Side-chain swaps in a minibinder against a VOC family protein

The starting design was a 65-residue minibinder, modelled with two helices and a loop lying against a VOC family protein from Methanomassiliicoccales. All structures here were computed rather than measured, as was every verdict on whether a swap strengthened, weakened or preserved binding.

Target sequence: MPLGDPHGGNFIYTNEGLPNGIAAISIPTKNVDRSIKFYVELLGLKLLSRGDDVAILSVGKDIIILRKSDVVGVDTGLYLSTESPFDLHRRLIDEGVIFVIDPKRVDIGLITRFKDDDGNIIGAIEINQ

Starting design: MEFSDMTERQKAQYKYNYVSGLRDEAKDFLDNADGYSKDDEEYKFHESMLRFFSENEAKLEKKLQ

Predicted structure:
């Protein structure tokens, strides 16, 4: 039976089919190999698989999909967990990475935001303990 | 000029100027923080900012010598 009877029947279902987590984030790139280099070499993500139009990376148990696209330079909304936005900032400044938000305090912790090689905006956060 | 086209000294100068600007922002906040308790989270953040960027600035300054 479908989740949520549209005809207003008195049927109570479990959360069958409802989302139960975040599985992956997709990041567009004009050049998959160049994007792999940025995320693997500068940010230390792991390469799981590489194809012509897609690469699959991991950070811990989380999945990042690098997807070839003609549309790049998007605000991805991604925040990678870091022990120190300040130390990450120093590392990335050393590599010439462009920052849009230098390390900054917010309610849930410290954040910083920067551009990858396609101009996409990603962030890093140290969540308050 | 793109960052990748810079010499190592040009890169160090660029990084130094950038980091020095962030240190100056933290120092300016703290110099004008008469109304803040030293236990205030915003005050403590700027103290951390000043310390961290002063240290980074000092390391970059050595590369320019």
């Amino acid at each position: 039976m479908p989740l949520g009877d549209p005809h207003g029947g008195n049927f109570i279902y479990t959360n069958e089919g409802l989302p139960n987590g975040i599985a992956a984030i997709s990041i567009p790139t004009k050049n998959v190999d160049r994007s792999i280099k940025f995320y693997v070499e500068l940010l230390g993500l792991k390469l799981l698989s590489r194809g012509d139009d897609v690469a699959i990376l991991s950070v811990g148990k989380d999945i990042i999909i690098l997807r070839k696209s003609d549309v790049v330079g998007v605000d991805t909304g991604l925040y990678l967990s870091t022990e120190s936005p300040f130390d990450l900032h120093r590392r990335l400044i050393d590599e010439g990475v462009i920052f849009v938000i230098d390390p900054k305090r917010v309610d849930i912790g410290l954040i910083t935001r920067f551009k990858d090689d396609d101009g996409n905006i990603i962030g890093a956060i140290e969540i308050n303990q | 000029m793109e960052f990748s086209d810079m010499t190592e000294r040009q890169k160090a100068q660029y990084k130094y100027n950038y980091v020095s600007g962030l240190r100056d922002e933290a120092k300016d906040f703290l110099d004008n923080a008469d109304g803040y308790s030293k236990d205030d989270e915003e005050y403590k953040f700027h103290e951390s900012m000043l310390r961290f960027f002063s240290e980074n600035e000092a390391k970059l300054e050595k590369k320019l010598q």

In the binder's loop, Phe3 rested against target Glu95 and Gly96. From the first helix, Lys15 lay against target Ile93 and Asp94 and hydrogen-bonded to the Asp94 backbone. Binder Tyr18 touched Ile93 and hydrogen-bonded to target Asp102, which binder Leu22 also touched.

Along the second helix, binder Phe45, Met49, Phe52 and Phe53 gathered around target Phe86. Binder Glu41 and Glu42 met target Arg105, while Asn56 and Lys59 sat near target Arg90. Each variant was built on, and compared with, the best design so far, called the template.

1. Following the swaps of lysine 15 to leucine and glutamate 41 to proline, the target was predicted to be bound far worse than by the starting design. Lys15 had held the target helix at Ile93 and Asp94, and Glu41 had leaned on target Arg105. The variant could not be placed reliably on the target, and this pair alone did not show which swap was responsible.

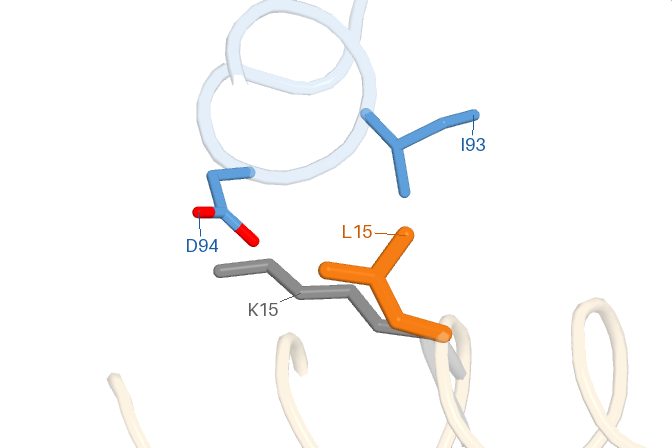
Lysine 15 to leucine laid onto the template's pose, with the old side chain gray, the new one orange, and target Ile93 and Asp94 blue. These views use one predicted model apiece and draw its polar contacts as dashes; some don't hold up in repeat predictions, and the text doesn't count them.

2. Lysine 15 to leucine, applied alone, yielded a far looser predicted binder. Leucine's side chain cannot donate a hydrogen bond to the backbone of target Asp94, and no dependable binding arrangement emerged. This template may have relied on that polar contact to position its first helix.

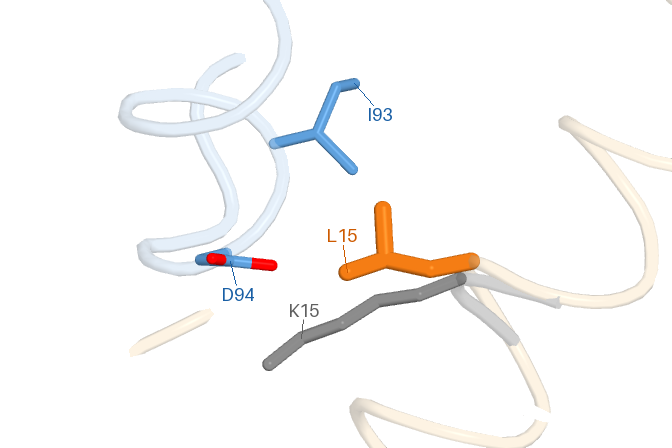
Lysine 15 to leucine laid onto the template's pose, beside target Ile93 and Asp94.

3. For the variant with lysine 15 to asparagine and phenylalanine 52 to tyrosine, computed affinity declined steeply. Asparagine is polar but has less reach than lysine, while tyrosine added a hydroxyl to a ring that had touched target Phe86, Asp87 and Arg90. The modelled complex was too uncertain to tell their effects apart, and the starting design remained the template.

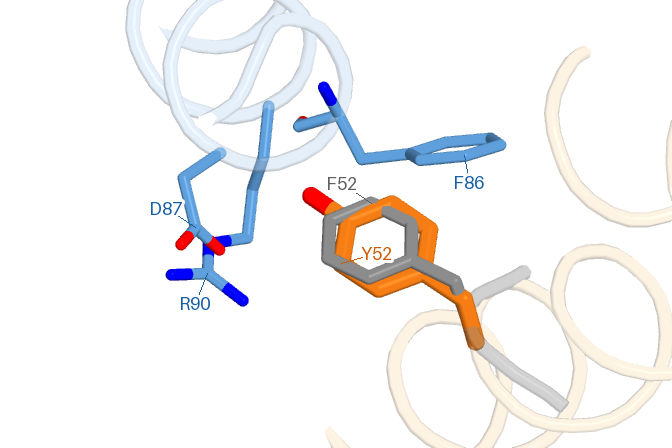
Phenylalanine 52 to tyrosine laid onto the template's pose, with target Phe86, Asp87 and Arg90.

4. For glutamate 41 to proline alone, the predicted outcome was a gain of affinity. Both residues rested against Arg105 on a target strand, so the contacts did not explain the gain. Proline restricts the backbone and is often comfortable at the beginning of a helix, so it may have steadied this end of the binder's second helix. This variant became the template.

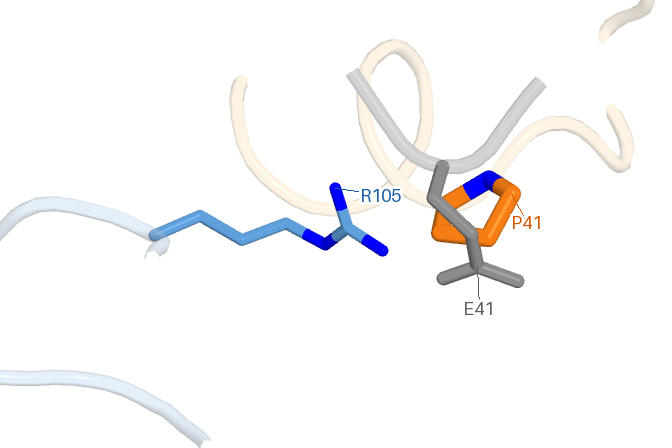
Glutamate 41 to proline, beside target Arg105.

5. The variant with serine 48 to methionine and phenylalanine 52 to histidine was modelled as an improved binder. Both second-helix positions touched target Phe86 before and after, and His52 added a hydrogen bond to its backbone. Histidine offers a flat ring with polar nitrogens, and methionine offers more nonpolar surface than serine. Either could have helped, and both were carried forward.

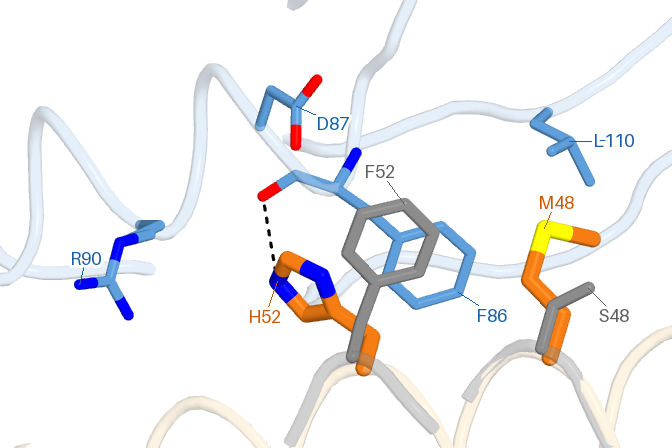
Phenylalanine 52 to histidine and serine 48 to methionine, with target Phe86, Asp87, Arg90 and Leu110.

6. After lysine 15 to leucine on this new template, the target was expected to be bound far more weakly. Here Lys15 had formed a salt bridge with target Asp94 as well as the backbone hydrogen bond. A leucine side chain could supply neither, which may be why the variant found no convincing position on the target.

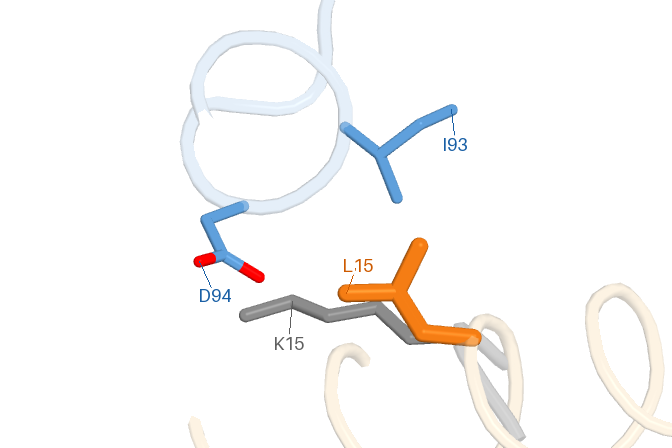
Lysine 15 to leucine overlaid on the template's pose, near target Ile93 and Asp94.

7. Methionine 48 to valine yielded a binder predicted to be about equivalent to the template. The short, branched valine touched target Phe86, as the longer methionine had. This suggested that side-chain length mattered little at this position. The template kept Met48.

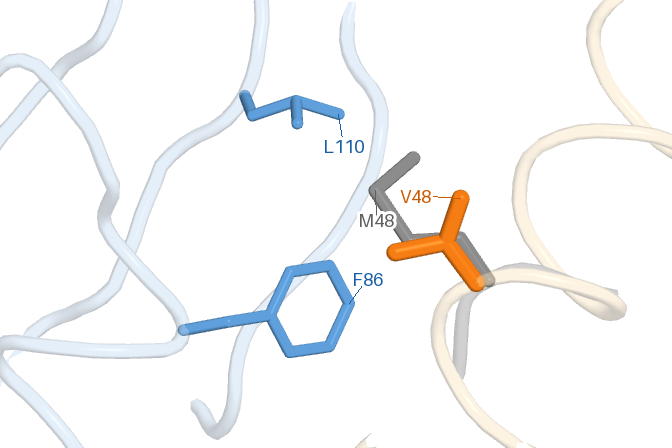
Methionine 48 to valine, with target Phe86 and Leu110.

8. For the lysine 15 to isoleucine variant, predicted affinity fell sharply. Like leucine, isoleucine has no charged tip to replace the lysine's salt bridge and hydrogen bond to target Asp94, and the binder's placement again became uncertain. The similar result from two differently shaped hydrocarbons suggested that this template depended on the polar link.

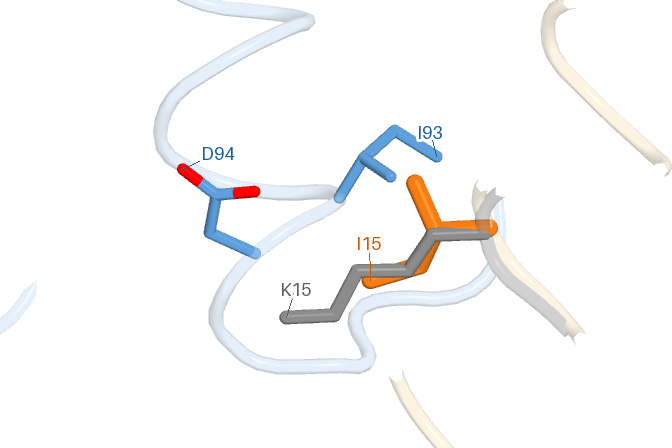
Lysine 15 to isoleucine laid onto the template's pose, beside target Ile93 and Asp94.

9. Swapping lysine 59 to arginine brought a predicted gain of affinity. Lys59, on the second helix, had sat close to the like charge of target Arg90. Arginine kept that unfavorable neighbor but also formed a salt bridge with target Asp94. Its longer reach and broad charged group probably made the pairing possible, and Arg59 joined the template.

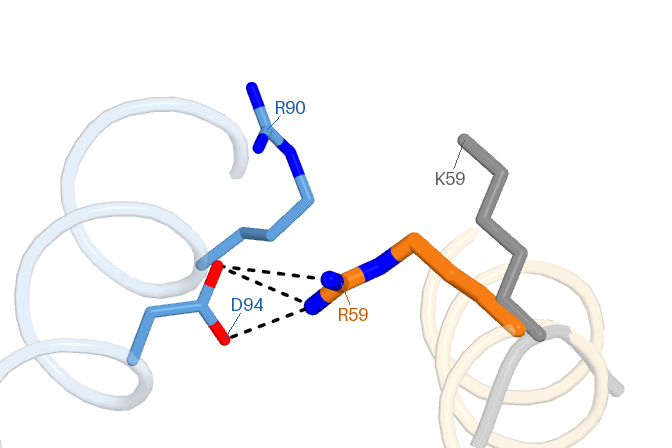
Lysine 59 to arginine, with target Arg90 and Asp94.

10. The lysine 15 to leucine variant of the Arg59 template was modelled as a severely compromised binder. Lys15 had still touched target Ile93 and hydrogen-bonded to the Asp94 backbone, and with leucine there was no trustworthy complex. The salt bridge from binder Arg59 to Asp94 was apparently not enough to compensate.

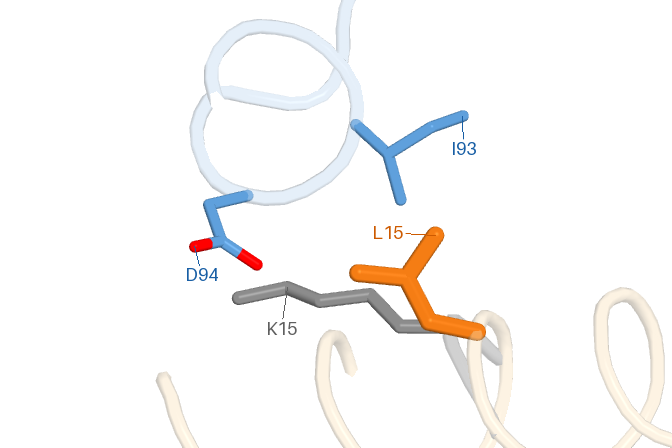
Lysine 15 to leucine set onto the template's pose, with target Ile93 and Asp94.

11. Following leucine 22 to histidine, the target was predicted to be bound far worse than by the template. Leu22, on the first helix, had rested against Asp102 in a target loop. Histidine might seem a natural partner for an aspartate, yet the variant settled into no reliable arrangement. Its rigid, polar ring may have fitted poorly in the leucine's space, and Leu22 stayed.

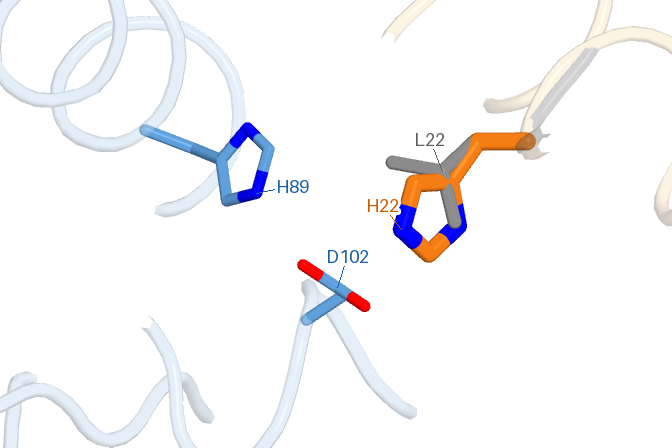
Leucine 22 to histidine laid onto the template's pose, with target His89 and Asp102.

12. Glutamate 42 to aspartate and asparagine 56 to aspartate, applied together, yielded a tighter predicted binder. Asp42 preserved the salt bridge to target Arg105, while Asp56 kept the contact with target Arg90 and added a salt bridge to it. Arg90 also gained a salt bridge from binder Glu55 and a hydrogen bond with the backbone of binder His52, although binder Phe53 lost touch with target Pro103. The richer network around Arg90 was a plausible cause, but neither swap was tested alone. Both entered the template.

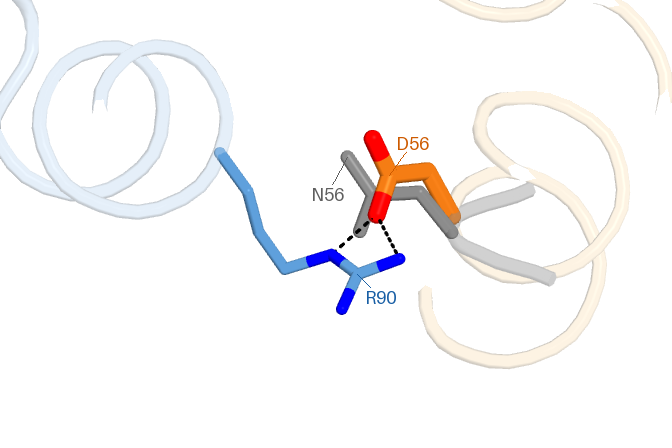
Asparagine 56 to aspartate, beside target Arg90.

13. For the methionine 48 to serine variant, computed affinity held about steady. Serine only grazed target Phe86, and the hydrogen bond between the binder's His52 backbone and target Arg90 disappeared, at no evident cost. Since valine had also been tolerated, His52 seemed the likelier source of the gain in variant 5. Met48 was retained.

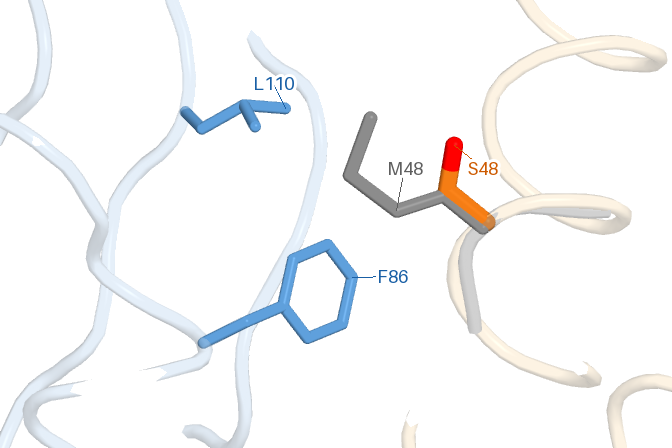
Methionine 48 to serine, with target Phe86 and Leu110.

14. For phenylalanine 3 to aspartate with phenylalanine 53 to asparagine, the predicted outcome was a large loss of affinity. Phe3 had covered target Glu95 and Gly96, and Phe53 had lain against target Phe86 and His89. Both rings gave way to small polar groups, one bringing negative charge toward Glu95, and no credible complex was obtained. Either swap could have done the damage, and neither was kept.

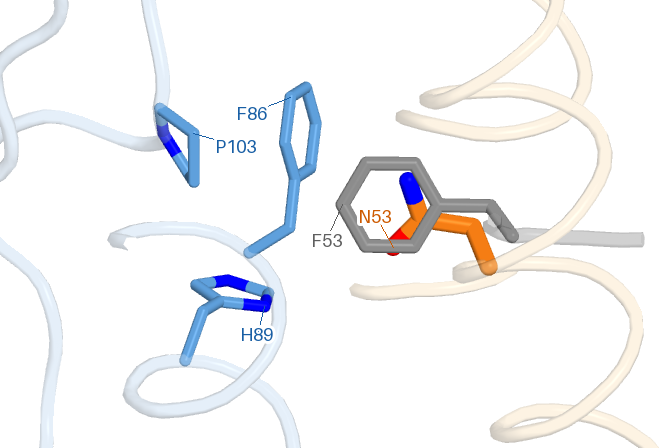
Phenylalanine 53 to asparagine laid onto the template's pose, with target Phe86, His89 and Pro103.

15. The lysine 15 to leucine variant of the current template was modelled as an improved binder. Leucine kept the contact with target Ile93 and gave up those with Asp94, which binder Phe3 now touched. This template differed from the one used in variant 10 only by Asp42 and Asp56. With the second helix more firmly attached, the lysine's hydrogen bond may have become dispensable, letting a nonpolar match with Ile93 pay off. A swap's effect could thus reverse with changes elsewhere, and Leu15 was carried forward.

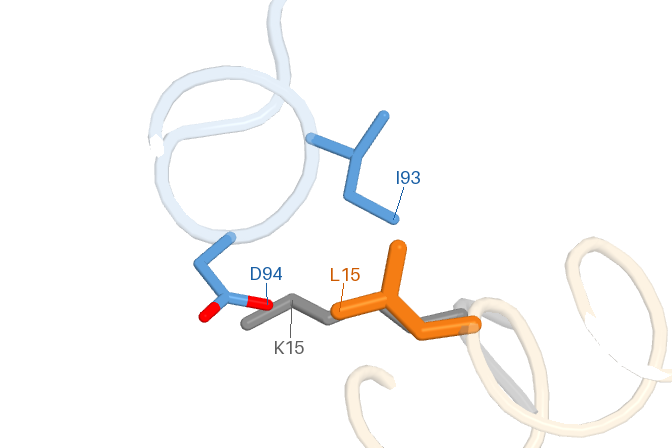
Lysine 15 to leucine, with target Ile93 and Asp94.

16. After phenylalanine 45 to glutamate, the target was expected to be bound less well than by the template. The ring had spanned target Phe86, Pro103, Lys104, Arg105 and Leu110, whereas glutamate touched only Arg105. Despite the nearby positive charges, it formed no salt bridge, suggesting that this patch rewarded broad nonpolar coverage. Phe45 stayed.

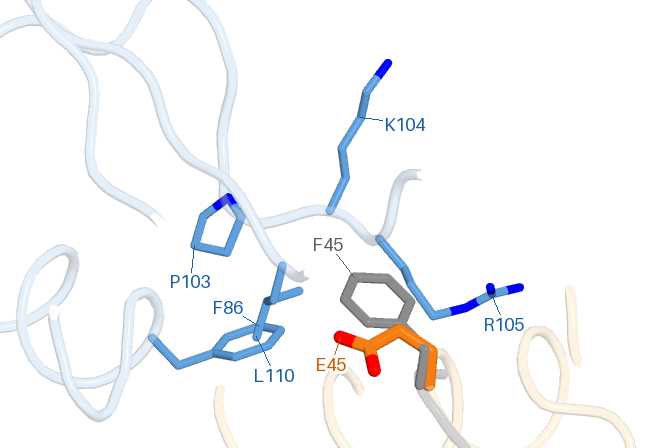
Phenylalanine 45 to glutamate, with target Phe86, Pro103, Lys104, Arg105 and Leu110.

17. Aspartate 42 to tyrosine and histidine 52 to tyrosine together yielded a looser predicted binder. Tyr42 lost the salt bridge to target Arg105 and made no lasting contact in its place. Tyr52 touched target Phe86 and Asp87 and kept its own backbone's hydrogen bond to Arg90, but lacked the histidine's side-chain bonds to Arg90 and the Phe86 backbone. Either loss of polar contacts could have accounted for the decline, and the template was unchanged.

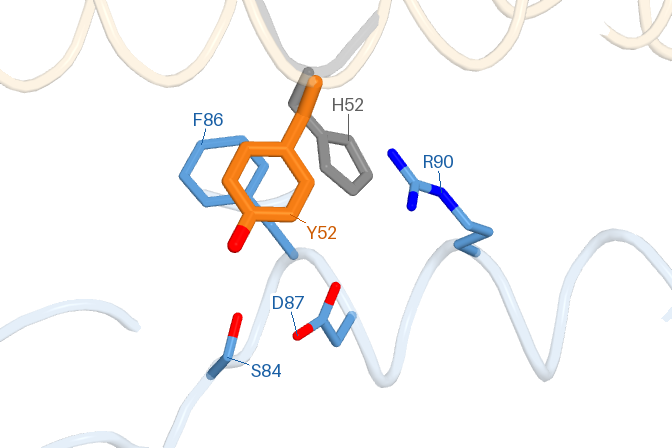
Histidine 52 to tyrosine, with target Ser84, Phe86, Asp87 and Arg90.

The best design overall was variant 15, which differed from the start by Leu15, Pro41, Asp42, Met48, His52, Asp56 and Arg59. It was predicted to bind far better than the starting design, and its interface was modelled with confidence.

Final design: MEFSDMTERQKAQYLYNYVSGLRDEAKDFLDNADGYSKDDPDYKFHEMMLRHFSEDEARLEKKLQ

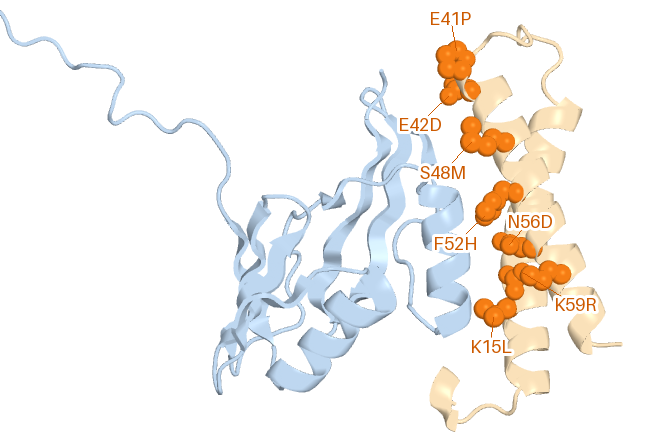
The whole final complex, with the target pale blue, the binder pale orange, and the side chains that differ from the start as orange spheres.

Against this target, the predictions favored nonpolar coverage of Phe86 with polar partners around it. The broadest contact came from an aromatic ring at binder position 45, accompanied by Met49 and Phe53. Histidine at 52 combined packing with hydrogen bonding, while position 48 accepted methionine, valine or serine. The favored designs also answered the target's charges, with an acid at binder position 42 for Arg105, acids at 55 and 56 for Arg90, and arginine at 59 for Asp94. Proline was preferred to glutamate at 41.

On the binder's loop and first helix, the favored designs retained Phe3, Tyr18 and Leu22. Position 15 depended on its setting, with lysine preferred until Asp42 and Asp56 were present and leucine afterward. The predictions argued against removing that lysine from a less well anchored binder, and against histidine at 22 or glutamate at 45. They also disfavored small polar residues at 3 and 53 and tyrosines at 42 and 52, though those verdicts applied to the swaps as pairs.